The starting design was a 66-residue minibinder that laid its third strand along a strand of catabolite control protein B from Lactobacillaceae, with its helix resting on the neighbouring surface. Nothing was measured in a lab: the structures and the effects of the mutations are all computed predictions.

Target sequence: MEKKMTTIYDIAKKVGCAPSTVSKYITKHGYVSQAMGKKIATAMQDLNYHYNGIARALSTSTSNRIGIVVPFLDHPYFQGLVNAISEALAKAGKEVVIFPTRYAIASEQRALSELVHHLIDGLIITSHALPRHEINKYQVYGTIVFCESSTDPTVKSVNIDRTTAMIDLFSALKKRRLTRLGFFFIRRPENSITTTETLAAYHQVFNCHPAPDFIRYHCRNFADGQKATRQMLAAQPAIQAILTESDISAAGAQQEITRQDKDIQVVGQGNYLLSSLLNFSSIDQHLPEIGQQAVDLVLGQAADPQKVIKFNFIDRI

Starting design: MAAYRGVLYSVEKDEDGSVKITLKSTDPDEYEDQPPPDGDGAEYEDDILDIIDRLYEAYKEQLRKS

The predicted pose of the binder on its target:
């Protein structure tokens, strides 16, 4: 039965002490005699007291920490996002706590437990493996913000339009009659929203699906880009463009294309300096804006909580 | 606890392998740079220092205004 919420005032009344004495006992700030502590503990048990908003407010009045859940710190997208969030938090006078989870459920639960125990005031989740409905149960303990778009109005999230940039990319290739495309993904579509959205945008523009022989997976870094390109060019010599999920793997692809003296377009993601220096197309992901919006949301200071951050195709073809 | 460019940092690892990295800005003059004791969290060191380098520039600009 959860109809009656016991408060610190209910406990103080039953014990016959000041509410501040109960607060001192619960928060362990200040002196409470052993005899009084036993009375308070007994009353809490008798009244079925559960830690609630009043006790949370007392325990978090000095907290100045915001947590960031991130699967991989060594991935360029998440590096940029963590950097943007951390910078925005520092400018807002907040301490930064980072949970590199690698999509491990236990690690995500560790970050959520920090919210439960009021070791952090809020949590920014860049990506997660736990089902969202399980994470949402923790919103009573503090503010949770997702860096993924959501249609659920009860969820705080950064609204991202990635699809428009992907359609622009494929439309630009189609207009130039560059239709034989290779794809270097990090994860398979059943495990990646980015891969799924890329393939959906391809289907929208070309009205077909890429054959499996034109797709390589597990392409994260520079060396992966080199290797996948070597394999792709050997298997599919008529390929006209290679699309990757990162400028880093795109640079590996571009180096191998140049080494073989081929005329093949490369498209990466991130629009890092590397894409300009090696003159390949990319996607500007606006990570500084995403990071700032996530921080504004977690601190309850967003001027436009519904702001849409659009990725841009950077055409260097 | 370690320190780099006026930021204190630590890496905590639980028995289940979960990791927590804490960054706390401080007065640059209070602590000299020092690596984590016993090599704790070495696999994250480069990433942490990169983050701190970016925070350092933002922190310096705020201090100039005060």
């Amino acid at each position: 039965m959860e109809k009656k919420m016991t408060t610190i005032y209910d406990i103080a009344k039953k014990v016959g002490c000041a509410p501040s004495t109960v607060s001192k006992y619960i928060t362990k700030h200040g002196y409470v005699s052993q005899a009084m502590g036993k009375k308070i503990a007994t009353a809490m048990q008798d009244l079925n007291y559960h830690y609630n908003g009043i006790a949370r407010a007392l325990s978090t009045s000095t907290s100045n920490r915001i947590g960031i859940v991130v699967p991989f710190l060594d991935h360029p997208y998440f590096q940029g996002l963590v950097n943007a969030i951390s910078e925005a938090l520092a400018k807002a006078g907040k301490e930064v706590v980072i949970f590199p989870t690698r999509y491990a459920i236990a690690s995500e639960q560790r970050a959520l437990s920090e919210l439960v125990h009021h070791l952090i005031d809020g949590l920014i989740i860049t990506s997660h493996a736990l089902p969202r409905h399980e994470i949402n149960k923790y919103q009573v303990y503090g503010t949770i913000v997702f860096c993924e778009s959501s249609t659920d109005p009860t969820v705080k999230s950064v609204n991202i339009d990635r699809t428009t940039a992907m359609i622009d990319l494929f439309s630009a290739l189609k207009k130039r009659r560059l239709t034989r495309l290779g794809f270097f993904f990090i994860r398979r579509p059943e495990n990646s929203i980015t891969t799924t959205e890329t393939l959906a945008a391809y289907h929208q523009v070309f009205n077909c699906h890429p054959a499996p022989d034109f797709i390589r997976y597990h392409c994260r870094n520079f060396a992966d880009g080199q290797k996948a390109t070597r394999q792709m060019l050997a298997a599919q010599p008529a390929i006209q463009a290679i699309l990757t999920e990162s400028d880093i793997s795109a640079a590996g692809a571009q180096q191998e294309i140049t080494r073989q003296d081929k005329d093949i377009q490369v498209v990466g993601q991130g629009n890092y300096l590397l894409s300009s220096l090696l003159n390949f197309s990319s996607i500007d992901q606006h990570l500084p804006e995403i990071g700032q919006q996530a921080v504004d949301l977690v601190l309850g200071q967003a001027a436009d909580p519904q702001k849409v951050i659009k990725f841009n195709f950077i055409d260097r073809i | 606890m370690a320190a780099y460019r006026g930021v204190l940092y630590s890496v905590e690892k639980d028995e289940d392998g979960s990791v927590k990295i804490t960054l706390k800005s401080t007065d640059p003059d209070e602590y000299e740079d020092q690596p984590p004791p016993d090599g704790d969290g070495a696999e994250y060191e480069d990433d942490i220092l990169d983050i701190i380098d970016r925070l350092y520039e933002a922190y310096k600009e705020q201090l100039r205004k005060s």

Binder I21 and L23 made backbone hydrogen bonds to target I98 and V96, extending the target's sheet. Beside this pairing, binder E12 and D14 formed salt bridges with target R110, and binder K20 with target E114. The binder's helix ran from target L73 past V82 and N83 to E87.

The first mutant, I21F, was predicted to diminish binding. Phenylalanine kept both the backbone bond to target I98 and the packing against P100, so the contacts do not explain the drop. A rigid ring may simply fit less well here than a β-branched side chain.

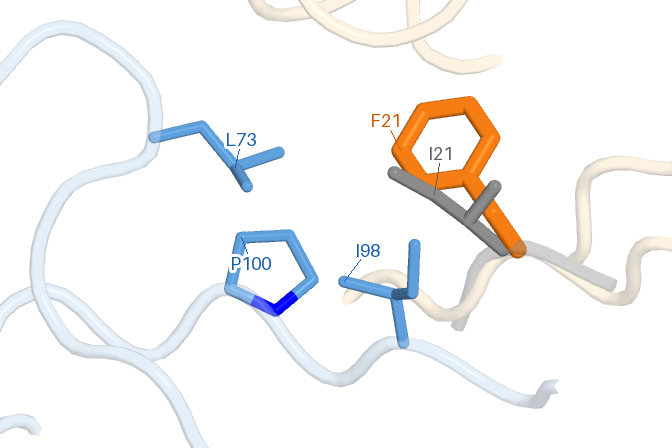
Binder mutation I21F, with the old side chain in gray, the new one in orange, and target L73, I98 and P100 in blue. Throughout, dashed lines are the polar contacts of just the one model drawn; the discussion ignores those that don't recur across predictions.

L23E+D47L+Q62M was predicted to diminish binding sharply, leaving no reliable pose. Binder L23 had rested on target V96, D47 on L73, and Q62 had just grazed A90 and K91. A carboxylate against valine is a plausible culprit, though the three mutations cannot be separated.

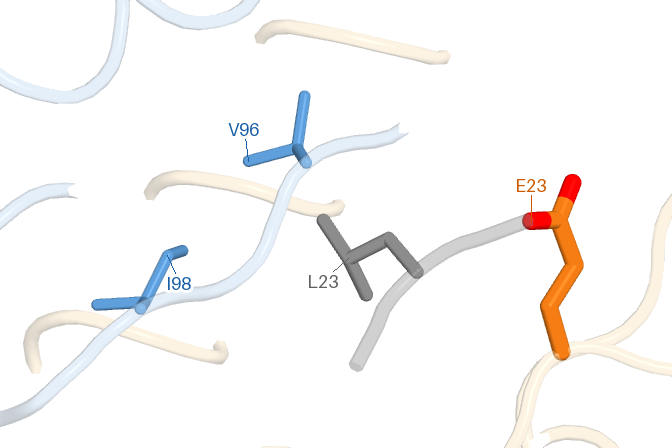
L23E near target V96 and I98, with the mutant overlaid on the earlier pose.

For E12D+S18D+L23A+Y44W, the predicted loss was again large, and the binder could not be placed with confidence. The mutations shortened one salt-bridge partner of target R110, put a charge on the position that had hydrogen-bonded to it, trimmed the leucine covering target V96, and enlarged the ring on target L73 and P100. Any of these could have disturbed the fit.

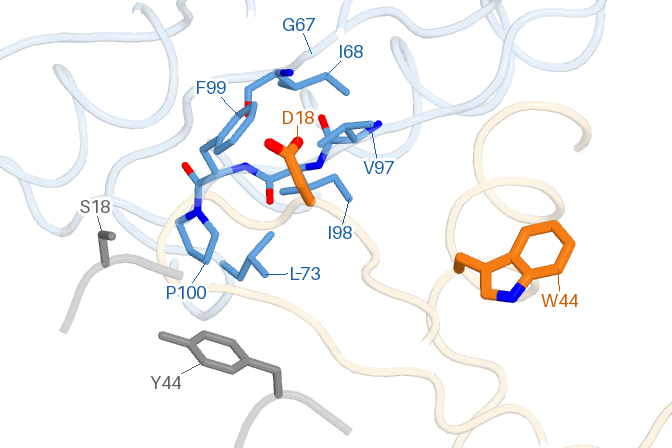
S18D and Y44W overlaid on the earlier pose, with target residues including L73, F99 and P100.

S18G+L23K+L55F was also predicted to weaken binding severely, with no dependable complex. Glycine lacks the hydroxyl that binder S18 had offered near target S107 and R110, lysine brought charge to the hydrophobic contact with target V96, and phenylalanine added bulk where binder L55 had met target S86 and E87.

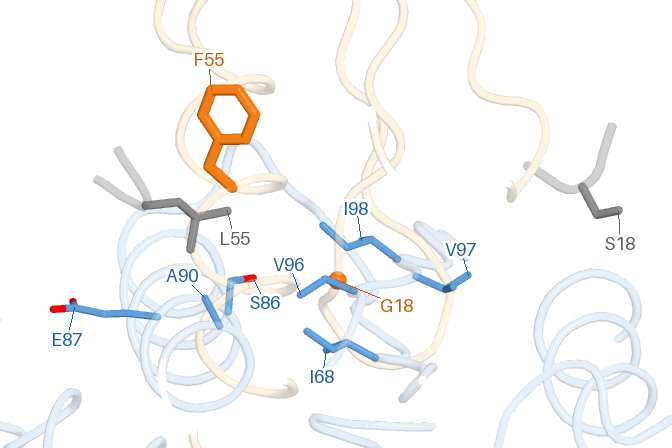
L55F and S18G overlaid on the earlier pose, with target residues including S86, E87 and A90.

With K20L+L23K+L55F+Q62E, predicted binding fell steeply and the pose was again uncertain. Binder K20 had stretched across target V97 and F99 to reach E114, and leucine cannot make that salt bridge. However, L23K and L55F, shared with the previous mutant, might account for the loss on their own.

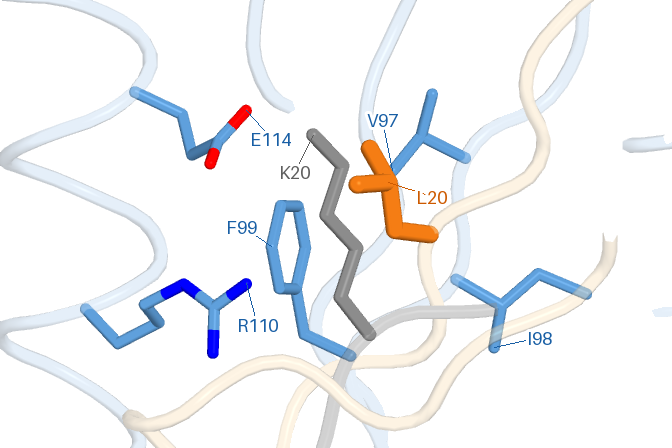
K20L overlaid on the earlier pose, beside target V97, F99, R110 and E114.

K20R+D47Q+Q62R was predicted to boost binding and became the current lead. Binder R20 kept the packing on target V97 and F99 and the bridge to E114, although it sat near the like charge of target R65, and both it and binder S18 ceased to pack on target R110. Binder Q47 touched target D74 as well as L73, and R62 now lay against target K91. Removing an acid near target D74 may have helped, but no mutation was tested alone.

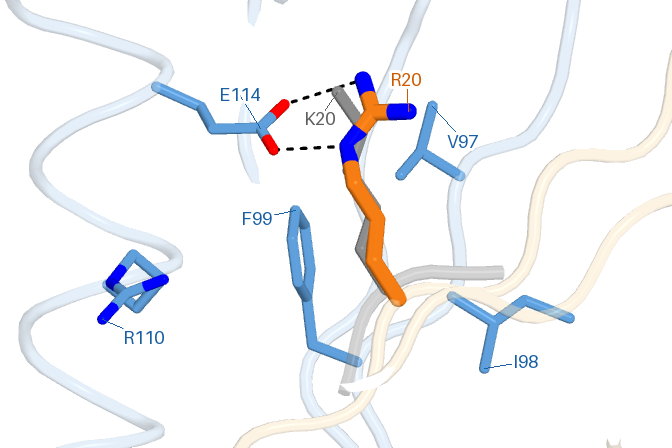
K20R with target V97, I98, F99, R110 and E114.

On that background, K24N+Y44F+R62L was predicted to diminish binding greatly, and no clear pose emerged. Binder K24 had lain against target E95, Y44 against L73 and P100, and R62 against K91. The mutant gave up two long, basic side chains and a hydroxyl, and their separate costs are unknown.

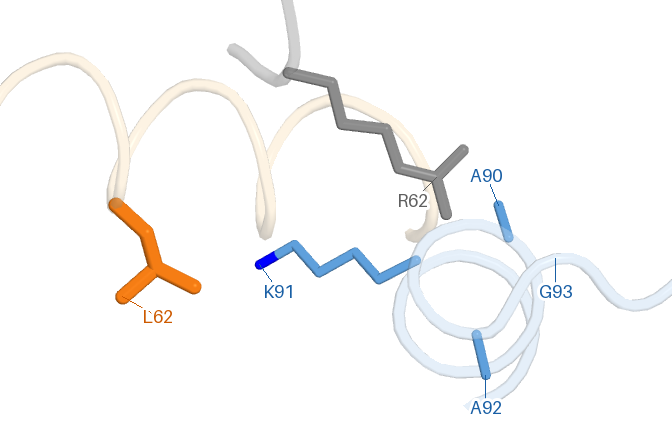
R62L overlaid on the earlier pose, near target A90 and K91.

A large predicted loss, with no trustworthy placement, also followed R20S+I21K+Q47E+E61D. Serine is too short to replace binder R20's reach to target E114, lysine put a charge where binder I21 had packed on target P100, and glutamate returned an acid to the vicinity of target D74. Binder E61 had made no lasting contact.

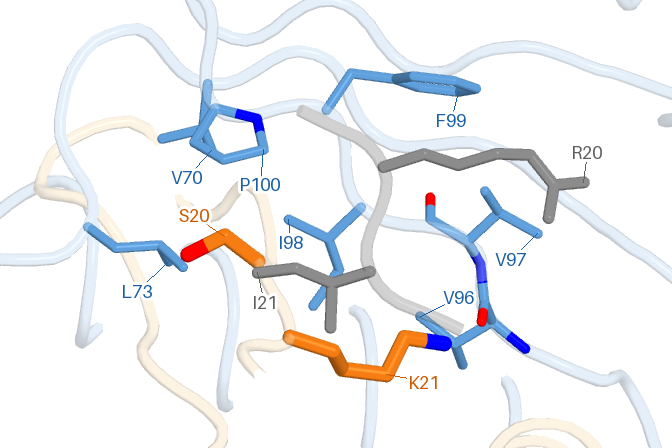
R20S and I21K overlaid on the earlier pose, with target residues including V97, I98, F99 and P100.

The single mutation Y59R was predicted to boost binding, and it was carried into the current lead. Neither residue at this helix position touched the target consistently, but binder K24 gained a salt bridge with target E95. The effect was presumably indirect, perhaps through the binder's own packing or overall charge.

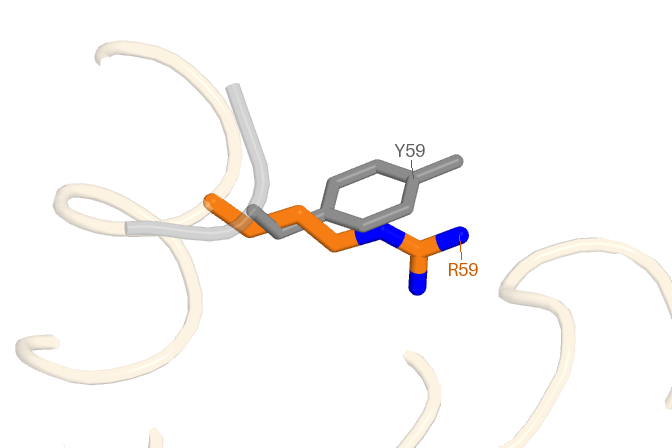
Y59R on the binder, with no target residue close enough to be drawn.

E12I+E15D+I21V+K24R left predicted binding essentially unchanged and was not kept. Binder E12 no longer held a steady contact in the current lead, and neither position 12 nor 15 made one in the mutant. V21 preserved the backbone bond to target I98 and packed on that residue instead of P100, while R24 maintained the bridge to target E95. Both conservative swaps seemed to be tolerated.

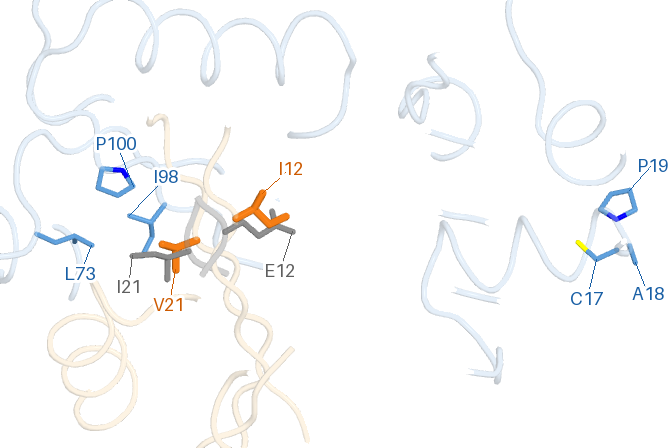
I21V and E12I, with target residues including L73, I98 and P100.

D14Q+K24R+S25P+E30L was predicted to boost binding, and all four mutations entered the current lead. The pose shifted. Binder P25 settled on target A90, which serine had only brushed, and L30 came lightly against target Y25. Binder Q14 and R24 still packed on target R110 and E95, but without the earlier salt bridges. Better nonpolar contact may have outweighed those losses, although the shift makes credit hard to assign.

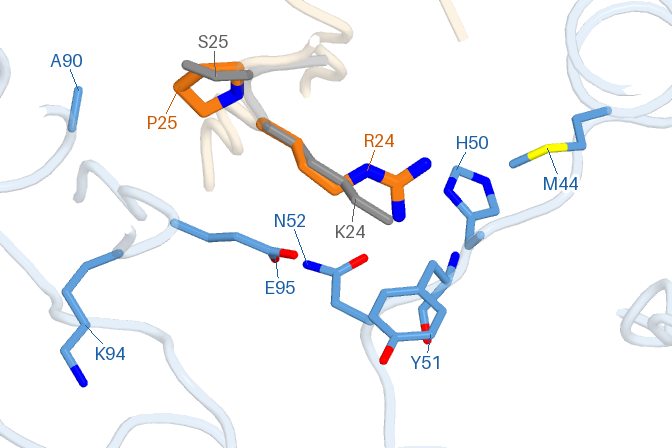
K24R and S25P with target residues including A90, K94 and E95, the old binder overlaid on the new pose.

Predicted binding was diminished by Y31D+Q34V+R54Q+L55I. The pose moved, and the binder's loop let go: Y31 had packed on target A41 and Q34 had hydrogen-bonded to target Q45, whereas neither replacement made steady contact. Binder Q54 stayed on target N83, I55 kept target S86 but traded E87 for A90, and L23 regained packing on target V96. The lost loop contacts are a plausible cause, though they were not isolated.

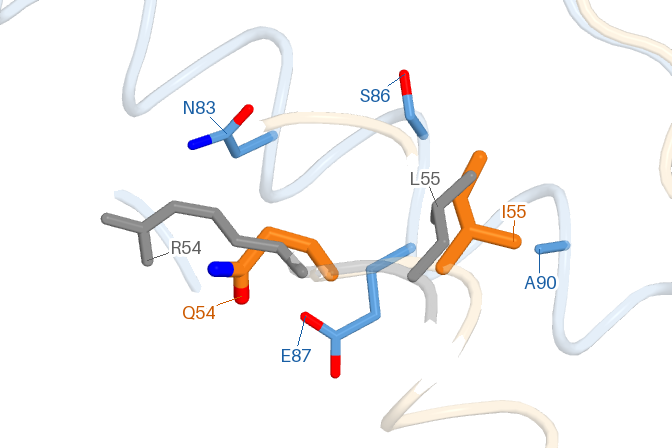
L55I and R54Q with target N83, S86, E87 and A90.

Q14M+I21R+P25H+R62K was predicted to cut binding drastically, leaving the complex unresolved. The original residues had packed on target R110, I98 and P100, A90, and K91, respectively. Like lysine before it, arginine at binder position 21 introduced charge into a hydrophobic contact, and histidine may have been too bulky against target A90.

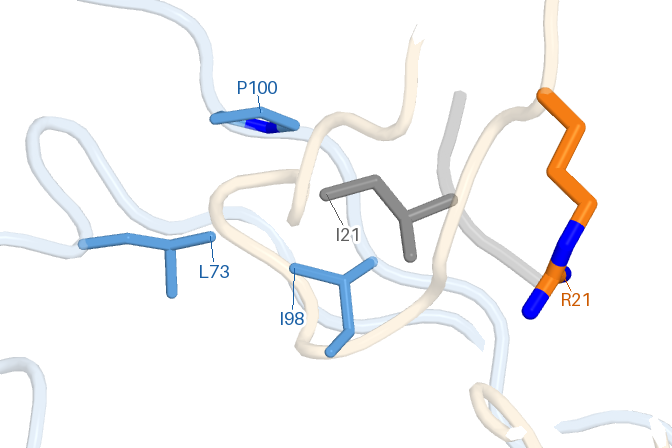
I21R overlaid on the earlier pose, near target L73, I98 and P100.

The prediction for Q14F+S18I+V19T+Q34H was a steep fall in binding, with no convincing pose. Isoleucine removed the hydroxyl of binder S18, which had been hydrogen-bonding to target S107, while threonine added polarity where binder V19 had met target P100. Rings replaced the flexible binder glutamines that contacted target R110 and Q45. The damage may well have been shared.

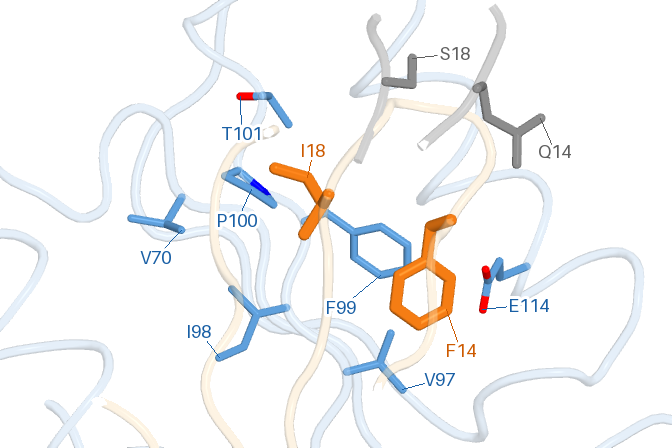
S18I and Q14F overlaid on the earlier pose, with target residues including F99, P100 and E114.

R20K+Q34E+R62E made no appreciable difference to predicted binding, so the current lead stood. Binder K20 reproduced arginine's contacts with target V97, F99 and E114 without the close approach to R65. Binder E34 lost target Q45, E62 only skimmed target M5 and K91, and S18 lost its hydrogen bond to target S107. Meanwhile binder Q14 gained a hydrogen bond to target R110 and L23 packed on V96. Gains and losses may have cancelled, but none of the lost contacts appeared indispensable.

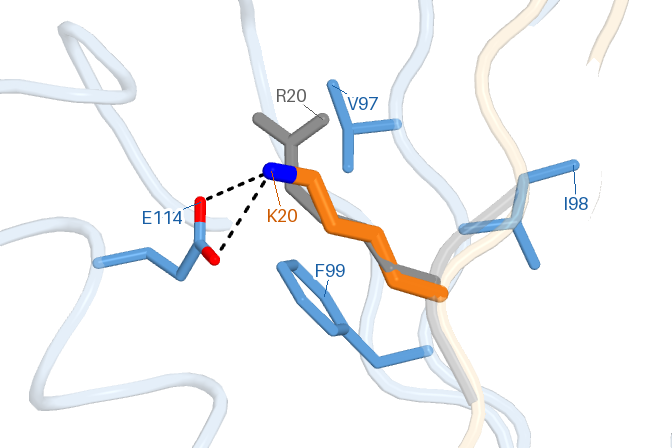
R20K with target V97, I98, F99 and E114, the old binder overlaid on the new pose.

Y9F was predicted to leave binding about where it was, and was set aside. Binder position 9 had no steady target contact with or without its hydroxyl. A salt bridge appeared between binder R24 and target E95 without an evident benefit, which cautions against crediting that bridge for the earlier effect of Y59R.

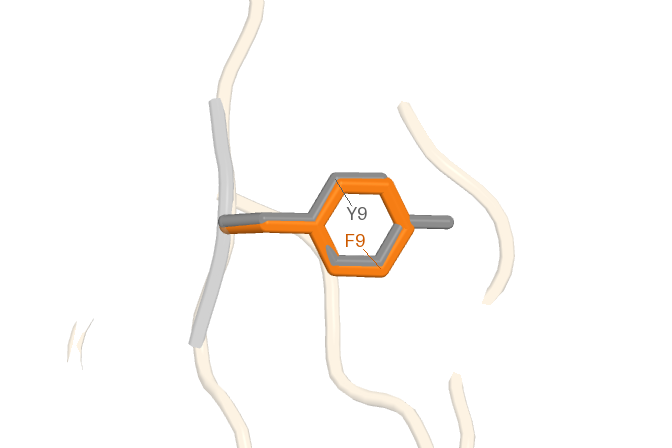
Y9F, with the old binder overlaid on the new pose and no target residue close enough to be drawn.

L23Y+D29N+Y44F was predicted to diminish binding markedly, although the complex could still be modelled. Binder Y23 kept the backbone bond to target V96 and packed on V96 as well as I98, F44 stayed on target L73 and P100, and position 29 remained out of contact. Binder A58 lost target E87, which hardly explains so large a drop. Tyrosine may have crowded the strand pairing, but Y44F had also appeared in an earlier mutant with a large predicted loss.

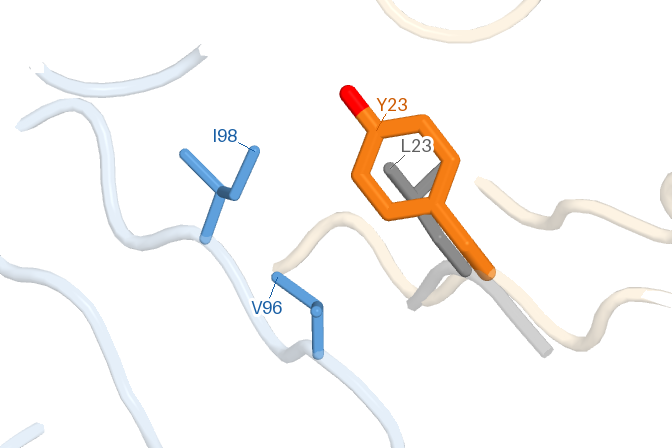
L23Y beside target V96 and I98.

The best design overall was therefore the lead carrying D14Q+K20R+K24R+S25P+E30L+D47Q+Y59R+Q62R. It was predicted to bind far better than the start, with a confidently modelled interface in which binder D16 supplied the salt bridge to target R110.

Final design: MAAYRGVLYSVEKQEDGSVRITLRPTDPDLYEDQPPPDGDGAEYEDQILDIIDRLYEARKERLRKS

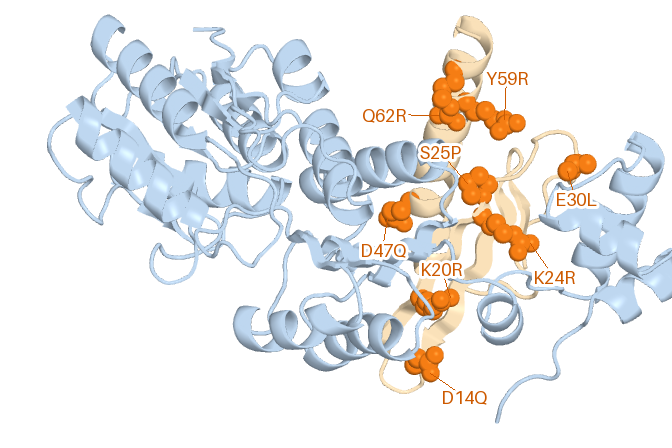
The whole final complex, with the target pale blue, the binder pale orange, and side chains that differ from the start shown as orange spheres.

Taken together, the predictions favored a binder strand paired with target V96 and I98, carrying medium-sized aliphatic side chains: isoleucine or valine at binder position 21 and leucine at 23. Every mutant with a charge or an aromatic ring at either position was predicted to bind less well, as was the one with alanine at 23, though only I21F was tested alone. Binder position 20 suited lysine or arginine, long enough to cross target V97 and F99 and pair with E114.

Around that core, the favored designs kept a small polar residue at binder position 18 near target S107, valine at 19 and tyrosine at 44 on target P100, a long basic residue at 24 by target E95, and leucine at 55 on target S86 and E87. Glutamine at 47 near target D74 and proline at 25 on target A90 accompanied predicted gains without being isolated, while arginine at 59 helped the prediction without steadily touching the target. Individual peripheral salt bridges seemed negotiable, so the predictions argued against trading a snug, nonpolar fit along the paired strands for extra charge or bulk.